# Comparing minibinder variants against a Rhodococcus DUF4878 protein

The target is a DUF4878 domain-containing protein from Rhodococcus.

Target sequence: MNLAGIRGRRTLAAMTLLGALAAAVGCSGESEPSAESQISAVVGKSFEFMAARDWESVDSTQCSSMRSESPRVDESPFDDTLASLRLDGVENIVVNGDSATADTRHYSTEDPSRMMREDITLIKENGAWVVC

Starting minibinder: SLLYKILATQLAMEFEKYGDRLGEKEGREEAKDFVDKIDEPLLKRLAKLIFKKMGADISDKEVEKMSKEEIFEKFVEIFRKDPKKFVEIFEKN

All structures and binding outcomes here are computed predictions, not laboratory measurements.

## The binder's first helix

The first mutant is Leu2Ile + Lys5Asn. In the starting design, binder Leu2 lies against target Phe47, Met50, Glu118, Ile120 and Val131. Binder Lys5 forms a salt bridge with target Glu118 and a hydrogen bond to the backbone of Asp119.

There is reason to expect that the pair makes binding neither stronger nor weaker. Ile2 keeps target Phe47, Ile120 and Val131, while Asn5 hydrogen-bonds to Glu118, which may partly make up for the lost salt bridge. The starting design remains the running best.

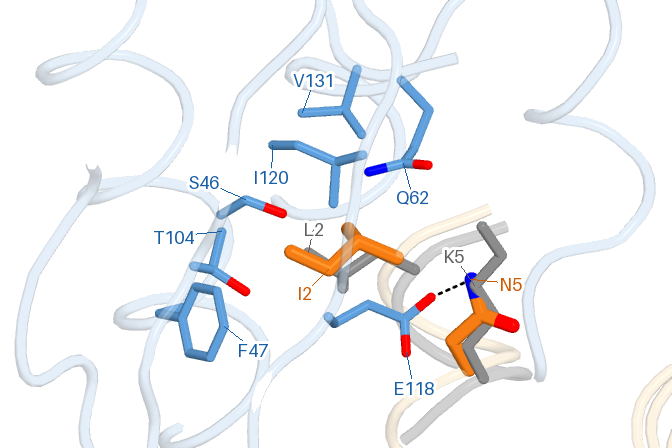
Leu2Ile + Lys5Asn, with old side chains in gray, new ones in orange, and target residues including Phe47, Glu118 and Ile120 in blue. These views use one predicted model apiece and draw its polar contacts as dashes; a bond that most other predictions lack is treated as absent in the text.

Next comes Met13Gln + Glu24Asp. Binder Met13, farther along the helix, rests on target Arg114 and Met116, while binder Glu24 sits in a loop with no lasting target contact.

The predicted affinity of this variant, set against the running best, comes out even. Gln13 still touches target Met116, and Asp24 stays out of the interface. The methionine's contact with Arg114 appears dispensable, and neither change is kept.

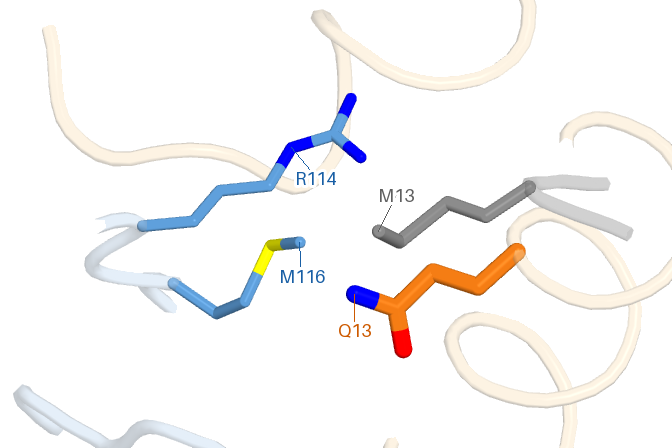
Met13Gln beside target Arg114 and Met116.

## Around target Pro71, Pro77 and Phe78

Ser1Met + Phe34Trp alters two separate spots. The binder's N-terminal Ser1 touches target Met66, and Phe34, in the binder's second helix, lies against target Pro77 and Phe78.

The computed verdict is a gain. Trp34 keeps both contacts and adds a hydrogen bond to the backbone of target Pro77, something its indole NH can do and phenylalanine cannot. Met1 only grazes target Gln62, Met66 and Cys132, while binder Tyr4 now touches Met66 and trades its hydrogen bond to the Glu69 backbone for one to Ser70. Either change could be responsible, and both are carried forward in the new running best.

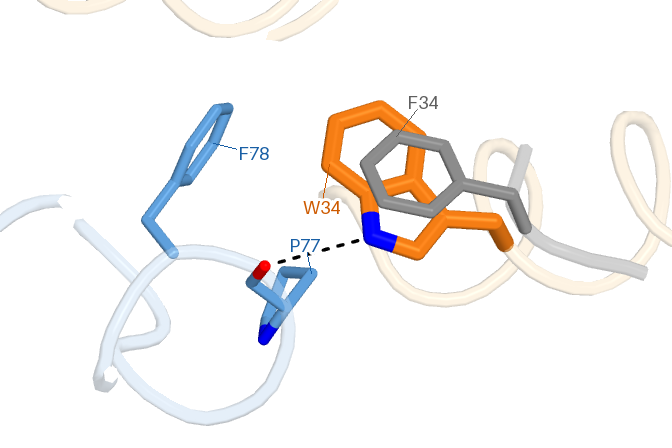
Phe34Trp beside target Pro77 and Phe78.

Leu11Met + Leu42Thr replaces two leucines. Binder Leu11 brushes target Phe78, and Leu42, in the binder's third helix, sits against target Pro71 and Val73.

Binding is expected to be neither stronger nor weaker. Met11 touches target Phe78 just as lightly, and Thr42 retains only a faint contact with Pro71. A smaller side chain seems tolerable at position 42, at least in this pairing. The running best stands.

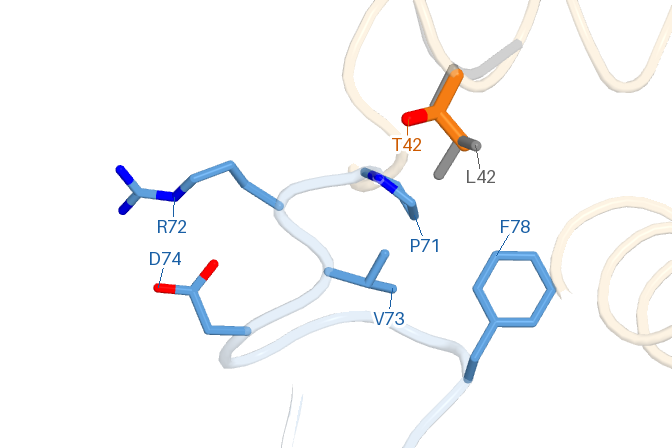
Leu42Thr with target Pro71, Val73 and Phe78.

## The nonpolar surface from target Phe47 to Leu82

In Leu2Pro + Leu42Pro, both changes fall in helices. In the running best, binder Leu2 contacts target Phe47, Met50, Ile120 and Val131, and binder Leu42 contacts target Pro71 and Val73.

The modelled affinity comes out far behind that of the running best. Pro2 loses target Phe47 and Met50, Pro42 loses Val73, and binder Leu3, Tyr4 and Ile6 each give up an interaction. Proline has a short reach and lacks the backbone NH used in helical hydrogen bonds, so both packing and helix shape may suffer. The cost cannot be assigned to either change alone.

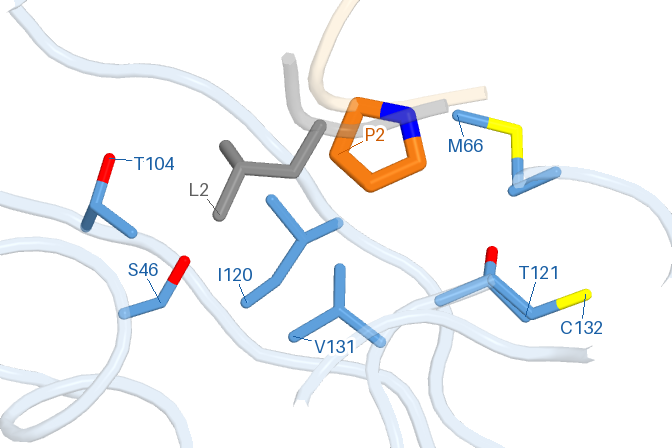
Leu2Pro with target Met66, Ile120 and Val131.

Leu2Val changes only the first of those leucines, the one that touches target Phe47, Met50, Ile120 and Val131.

The predicted verdict is a loss. Val2 holds on to Ile120 alone, and binder Tyr4 lets go of target Met66 and its hydrogen bond to Ser70. Valine is one carbon smaller than leucine or the isoleucine tolerated earlier, and it probably underfills this hydrophobic site.

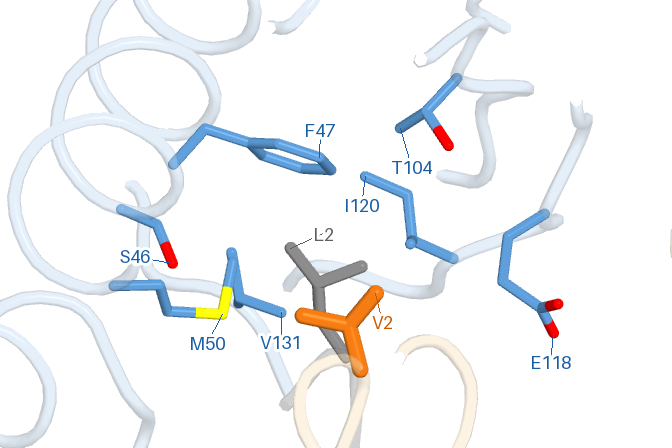
Leu2Val with target Phe47, Met50, Ile120 and Val131.

One helical turn along is Ile6Leu. Binder Ile6 nestles among target Phe47, Met50, Leu85 and His106.

There is reason to expect that this change weakens binding. Leu6 no longer meets target Phe47, binder Leu2 loses Phe47 and Met50, and binder Leu3 loses target Trp55. Leucine and isoleucine are isomers, so the likely cause is shape: moving the branch point seems to disturb how the neighbouring side chains settle.

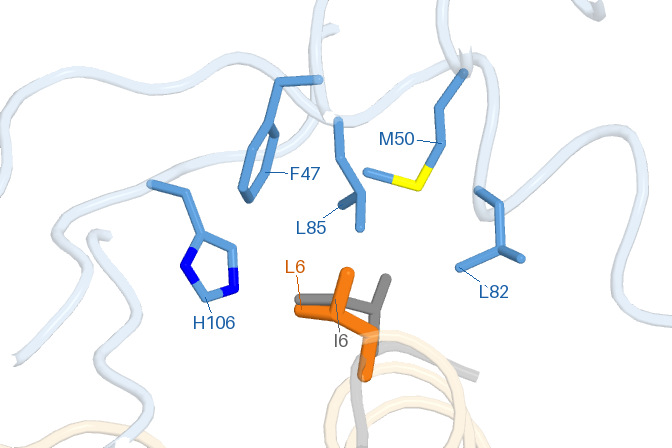
Ile6Leu among target Phe47, Met50, Leu85 and His106.

Leu7Arg + Arg45Glu adds one charge and reverses another. Binder Leu7 lies on target Phe78 and Leu82, and Arg45, in the binder's third helix, hydrogen-bonds to the backbone of target Glu69.

Set against the running best, the predicted affinity comes out behind. Arg7 keeps target Phe78 but loses Leu82, and Glu45 finds no steady partner. A charge on a nonpolar surface is costly because it must shed water, which could explain the result, though the change at position 45 may contribute.

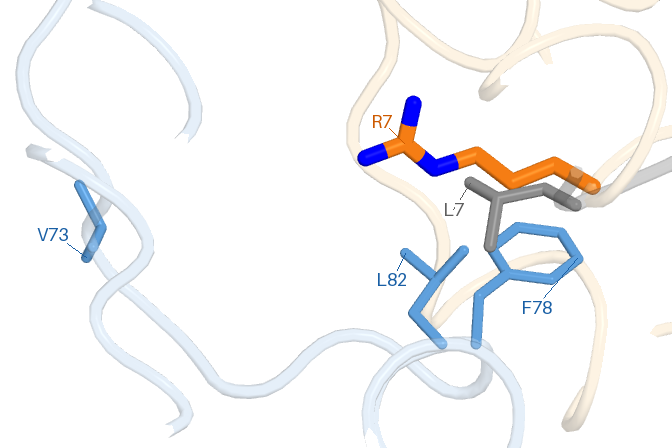
Leu7Arg with target Val73, Phe78 and Leu82.

Ile6Lys + Lys53Arg returns to the binder isoleucine that touches target Phe47, Met50, Leu85 and His106. It also replaces a third-helix lysine that forms a salt bridge with target Glu118.

The computed verdict is a large loss. The binder shifts on the target, with Lys6 leaving target Phe47 and Met50 and making a hydrogen bond to His106 and a salt bridge to Glu118. Arg53 has no stable contact. The new polar bonds apparently cannot replace the hydrophobic packing, although the two changes are not separated here.

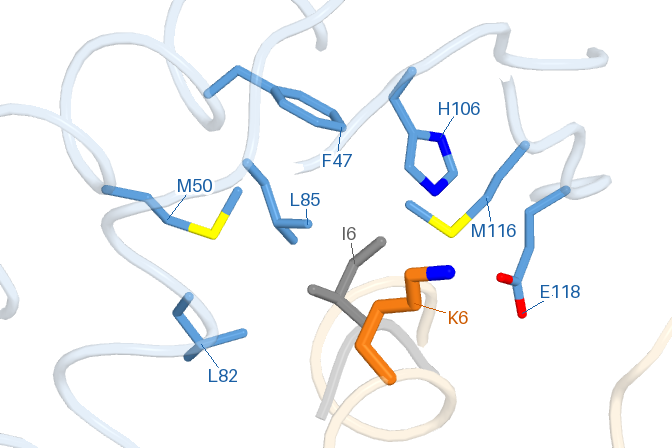
Ile6Lys with target Phe47, Met50, His106 and Glu118.

## The target's Pro71 loop and its surroundings

Arg45Phe replaces the binder arginine that hydrogen-bonds to the backbone of target Glu69.

This change is expected to make binding stronger. Phe45 rests against target Pro71, and binder Tyr4 gains a hydrogen bond to that proline's backbone. Aromatic rings pair well with proline rings, and this contact may help settle the loop against Tyr4. Arg45Phe joins Ser1Met + Phe34Trp in the running best.

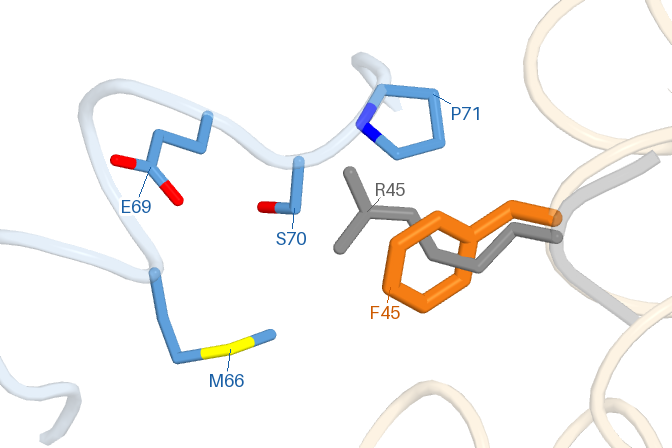
Arg45Phe with target Met66, Glu69, Ser70 and Pro71.

Leu42Phe places the same kind of ring one turn away, where binder Leu42 touches target Pro71 and Val73.

The predicted affinity falls far behind that of the running best. Phe42 keeps both contacts and adds target Phe78, but binder Leu7 loses Val73 and binder Gln10 loses its hydrogen bond to target Thr81. The ring may crowd the loop away from the first helix, though the contacts alone do not explain so large a drop.

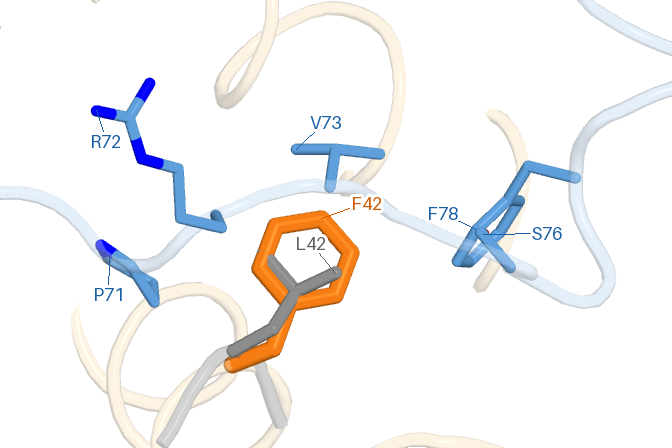
Leu42Phe with target Pro71, Val73 and Phe78.

Thr9Tyr + Phe45Val enlarges one side chain and shrinks another. Binder Thr9 touches target Met116, and binder Phe45 lies on target Pro71.

The modelled verdict is a loss. Both new residues keep those partners, yet binder Met13 and Glu91 lose target Met116, and binder Leu2 loses target Met50. Tyrosine may displace its neighbours, or valine may cover the proline less well than a ring does.

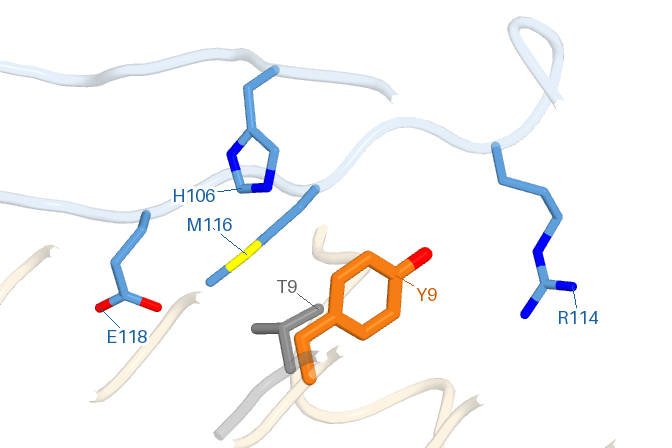
Thr9Tyr with target His106, Arg114, Met116 and Glu118.

Tyr4Leu + Gln10His alters two first-helix residues. Binder Tyr4 lies along target Met66, Ser70 and Pro71, hydrogen-bonding to Ser70 and the Pro71 backbone. Binder Gln10 touches target Phe78, Thr81 and Leu82, with a hydrogen bond to Thr81.

There is reason to expect weaker binding. Leu4 keeps only its packing against target Pro71. His10 leaves target Phe78 and Leu82, touching Thr81, Leu85 and Met116 and hydrogen-bonding to His106. Losing the tyrosine's hold on the loop is a plausible cause, but the redirected histidine could matter too.

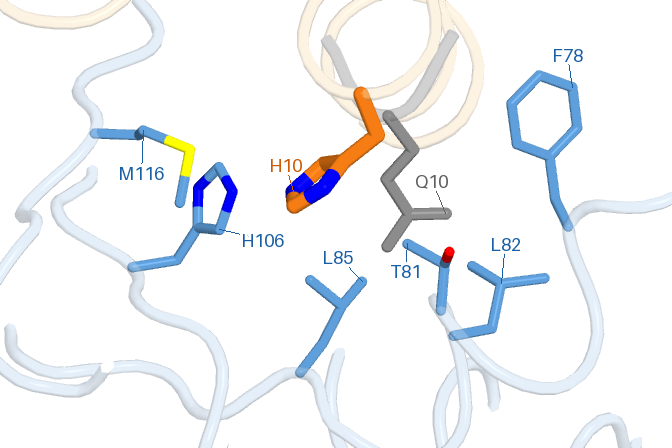
Gln10His with target Thr81, Leu85, His106 and Met116.

The next mutant is Trp34Arg + Leu42Tyr. Binder Trp34 covers target Pro77 and Phe78, and binder Leu42 meets target Pro71 and Val73.

Its computed affinity trails that of the running best. Arg34 hydrogen-bonds to the backbone of target Pro77 but lacks the tryptophan's packing. Tyr42 touches only Val73, and binder Tyr4 also stops packing against Pro71. The result fits the idea that a ring is too bulky at position 42, though removing one at position 34 may share the blame.

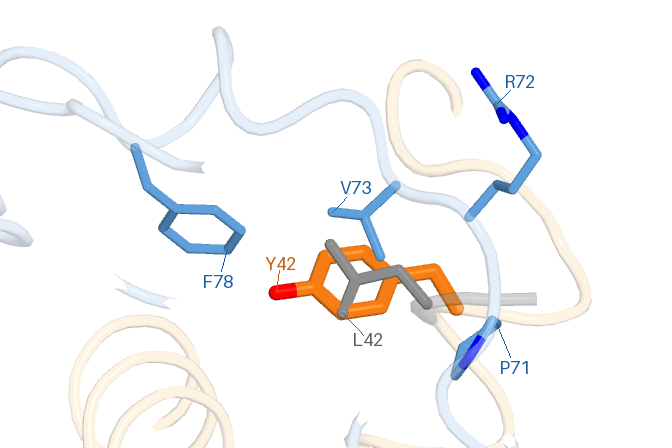
Leu42Tyr with target Pro71, Arg72, Val73 and Phe78.

## Polar contacts at target Thr81, Arg114 and Glu118

Gln10Leu swaps out the binder glutamine that lies against target Phe78, Thr81 and Leu82 and hydrogen-bonds to Thr81.

The predicted verdict is neutral. Leu10 touches the same residues without the hydrogen bond, suggesting that the bond adds little or that nonpolar contact offsets its loss. The running best keeps its glutamine.

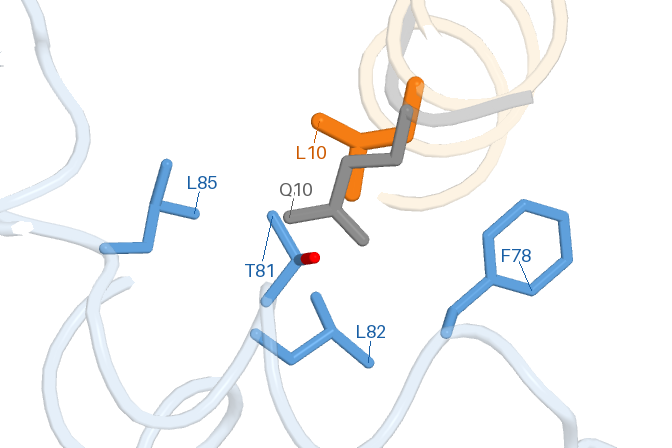
Gln10Leu with target Phe78, Thr81, Leu82 and Leu85.

Lys53Glu reverses the charge of a binder lysine that, in the running best, makes only a glancing contact with target Glu118.

This change is expected to leave binding about where it is. Glu53 has no persistent target contact, and binder Gln10 stops packing against target Thr81. Position 53 probably has enough room at the interface edge to keep the like charges apart. The change is not kept.

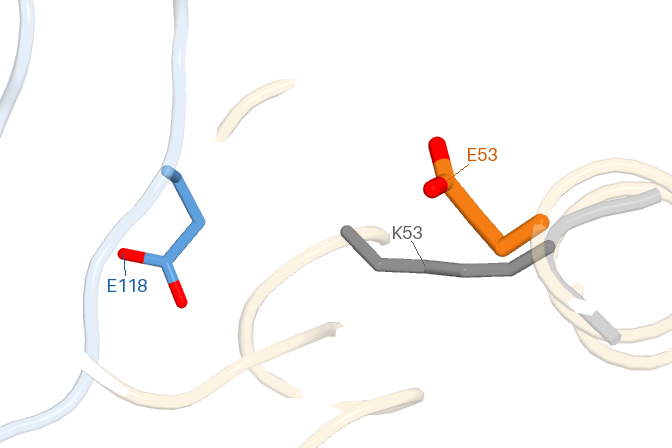
Lys53Glu and target Glu118.

Gln10Met + Glu91Ser again replaces the binder glutamine beside target Phe78, Thr81 and Leu82. Glu91, in the binder's sixth helix, forms a salt bridge with target Arg114 and touches Met116.

Set against the running best, the predicted affinity comes out even. Met10 keeps the glutamine's packing and reaches target Leu85, while Ser91 hydrogen-bonds to Arg114. A backbone hydrogen bond between binder Phe90 and target Arg117 disappears. These differences may be minor or may cancel, and the running best is unchanged.

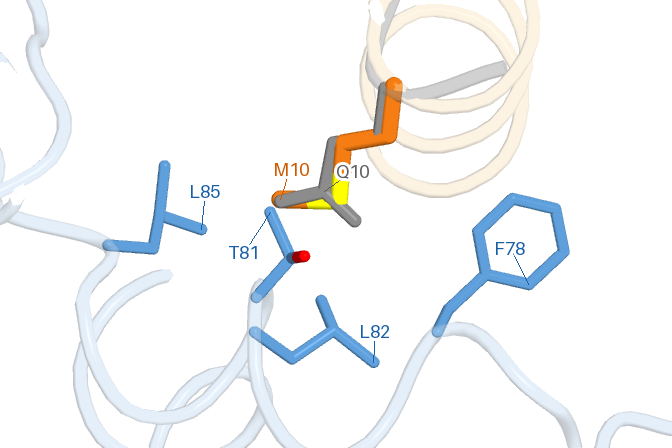
Gln10Met with target Phe78, Thr81, Leu82 and Leu85.

## The whole interface

The best design overall carries Ser1Met + Phe34Trp + Arg45Phe. It is predicted to bind far better than the starting design, and its interface is modelled with confidence.

Final sequence: MLLYKILATQLAMEFEKYGDRLGEKEGREEAKDWVDKIDEPLLKFLAKLIFKKMGADISDKEVEKMSKEEIFEKFVEIFRKDPKKFVEIFEKN

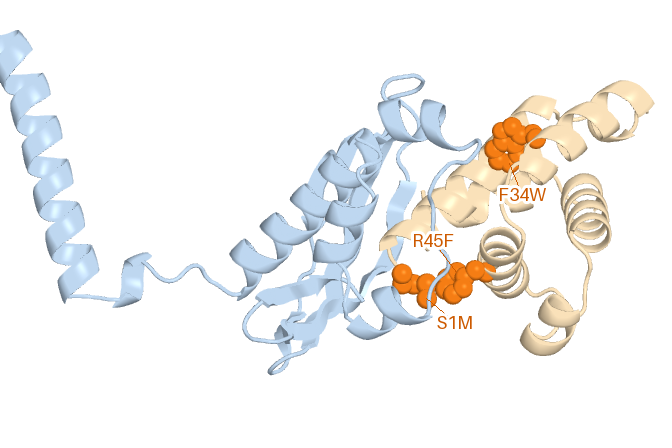
The final complex, with the target in pale blue, the binder in pale orange, and the side chains from Ser1Met + Phe34Trp + Arg45Phe as orange spheres.

The predictions favor a binder whose first helix lays closely fitted aliphatic side chains on the target's nonpolar surface. That means a leucine-sized residue at binder position 2 against target Phe47, Ile120 and Val131, and isoleucine at position 6 against target Phe47, Met50 and Leu85. Leucine is probably also preferred at position 7, against target Phe78 and Leu82.

Along the target stretch from Ser70 to Phe78, they favor aromatic rings in particular places. The clearest case is binder Phe45 on target Pro71. Binder Trp34 on target Pro77 and Phe78, which arrives together with Met1, and binder Tyr4, hydrogen-bonded to the loop, are supported only by paired changes. Binder position 42 is best left as leucine. Position 10 accepts glutamine, leucine or methionine, and the salt bridges from positions 5, 53 and 91 appear replaceable.

The predictions argue against valine at binder position 2, even the conservative leucine at position 6, and an aromatic ring at position 42. On the evidence of paired changes, they also disfavor charges at positions 6 and 7 and prolines in the contacting helices.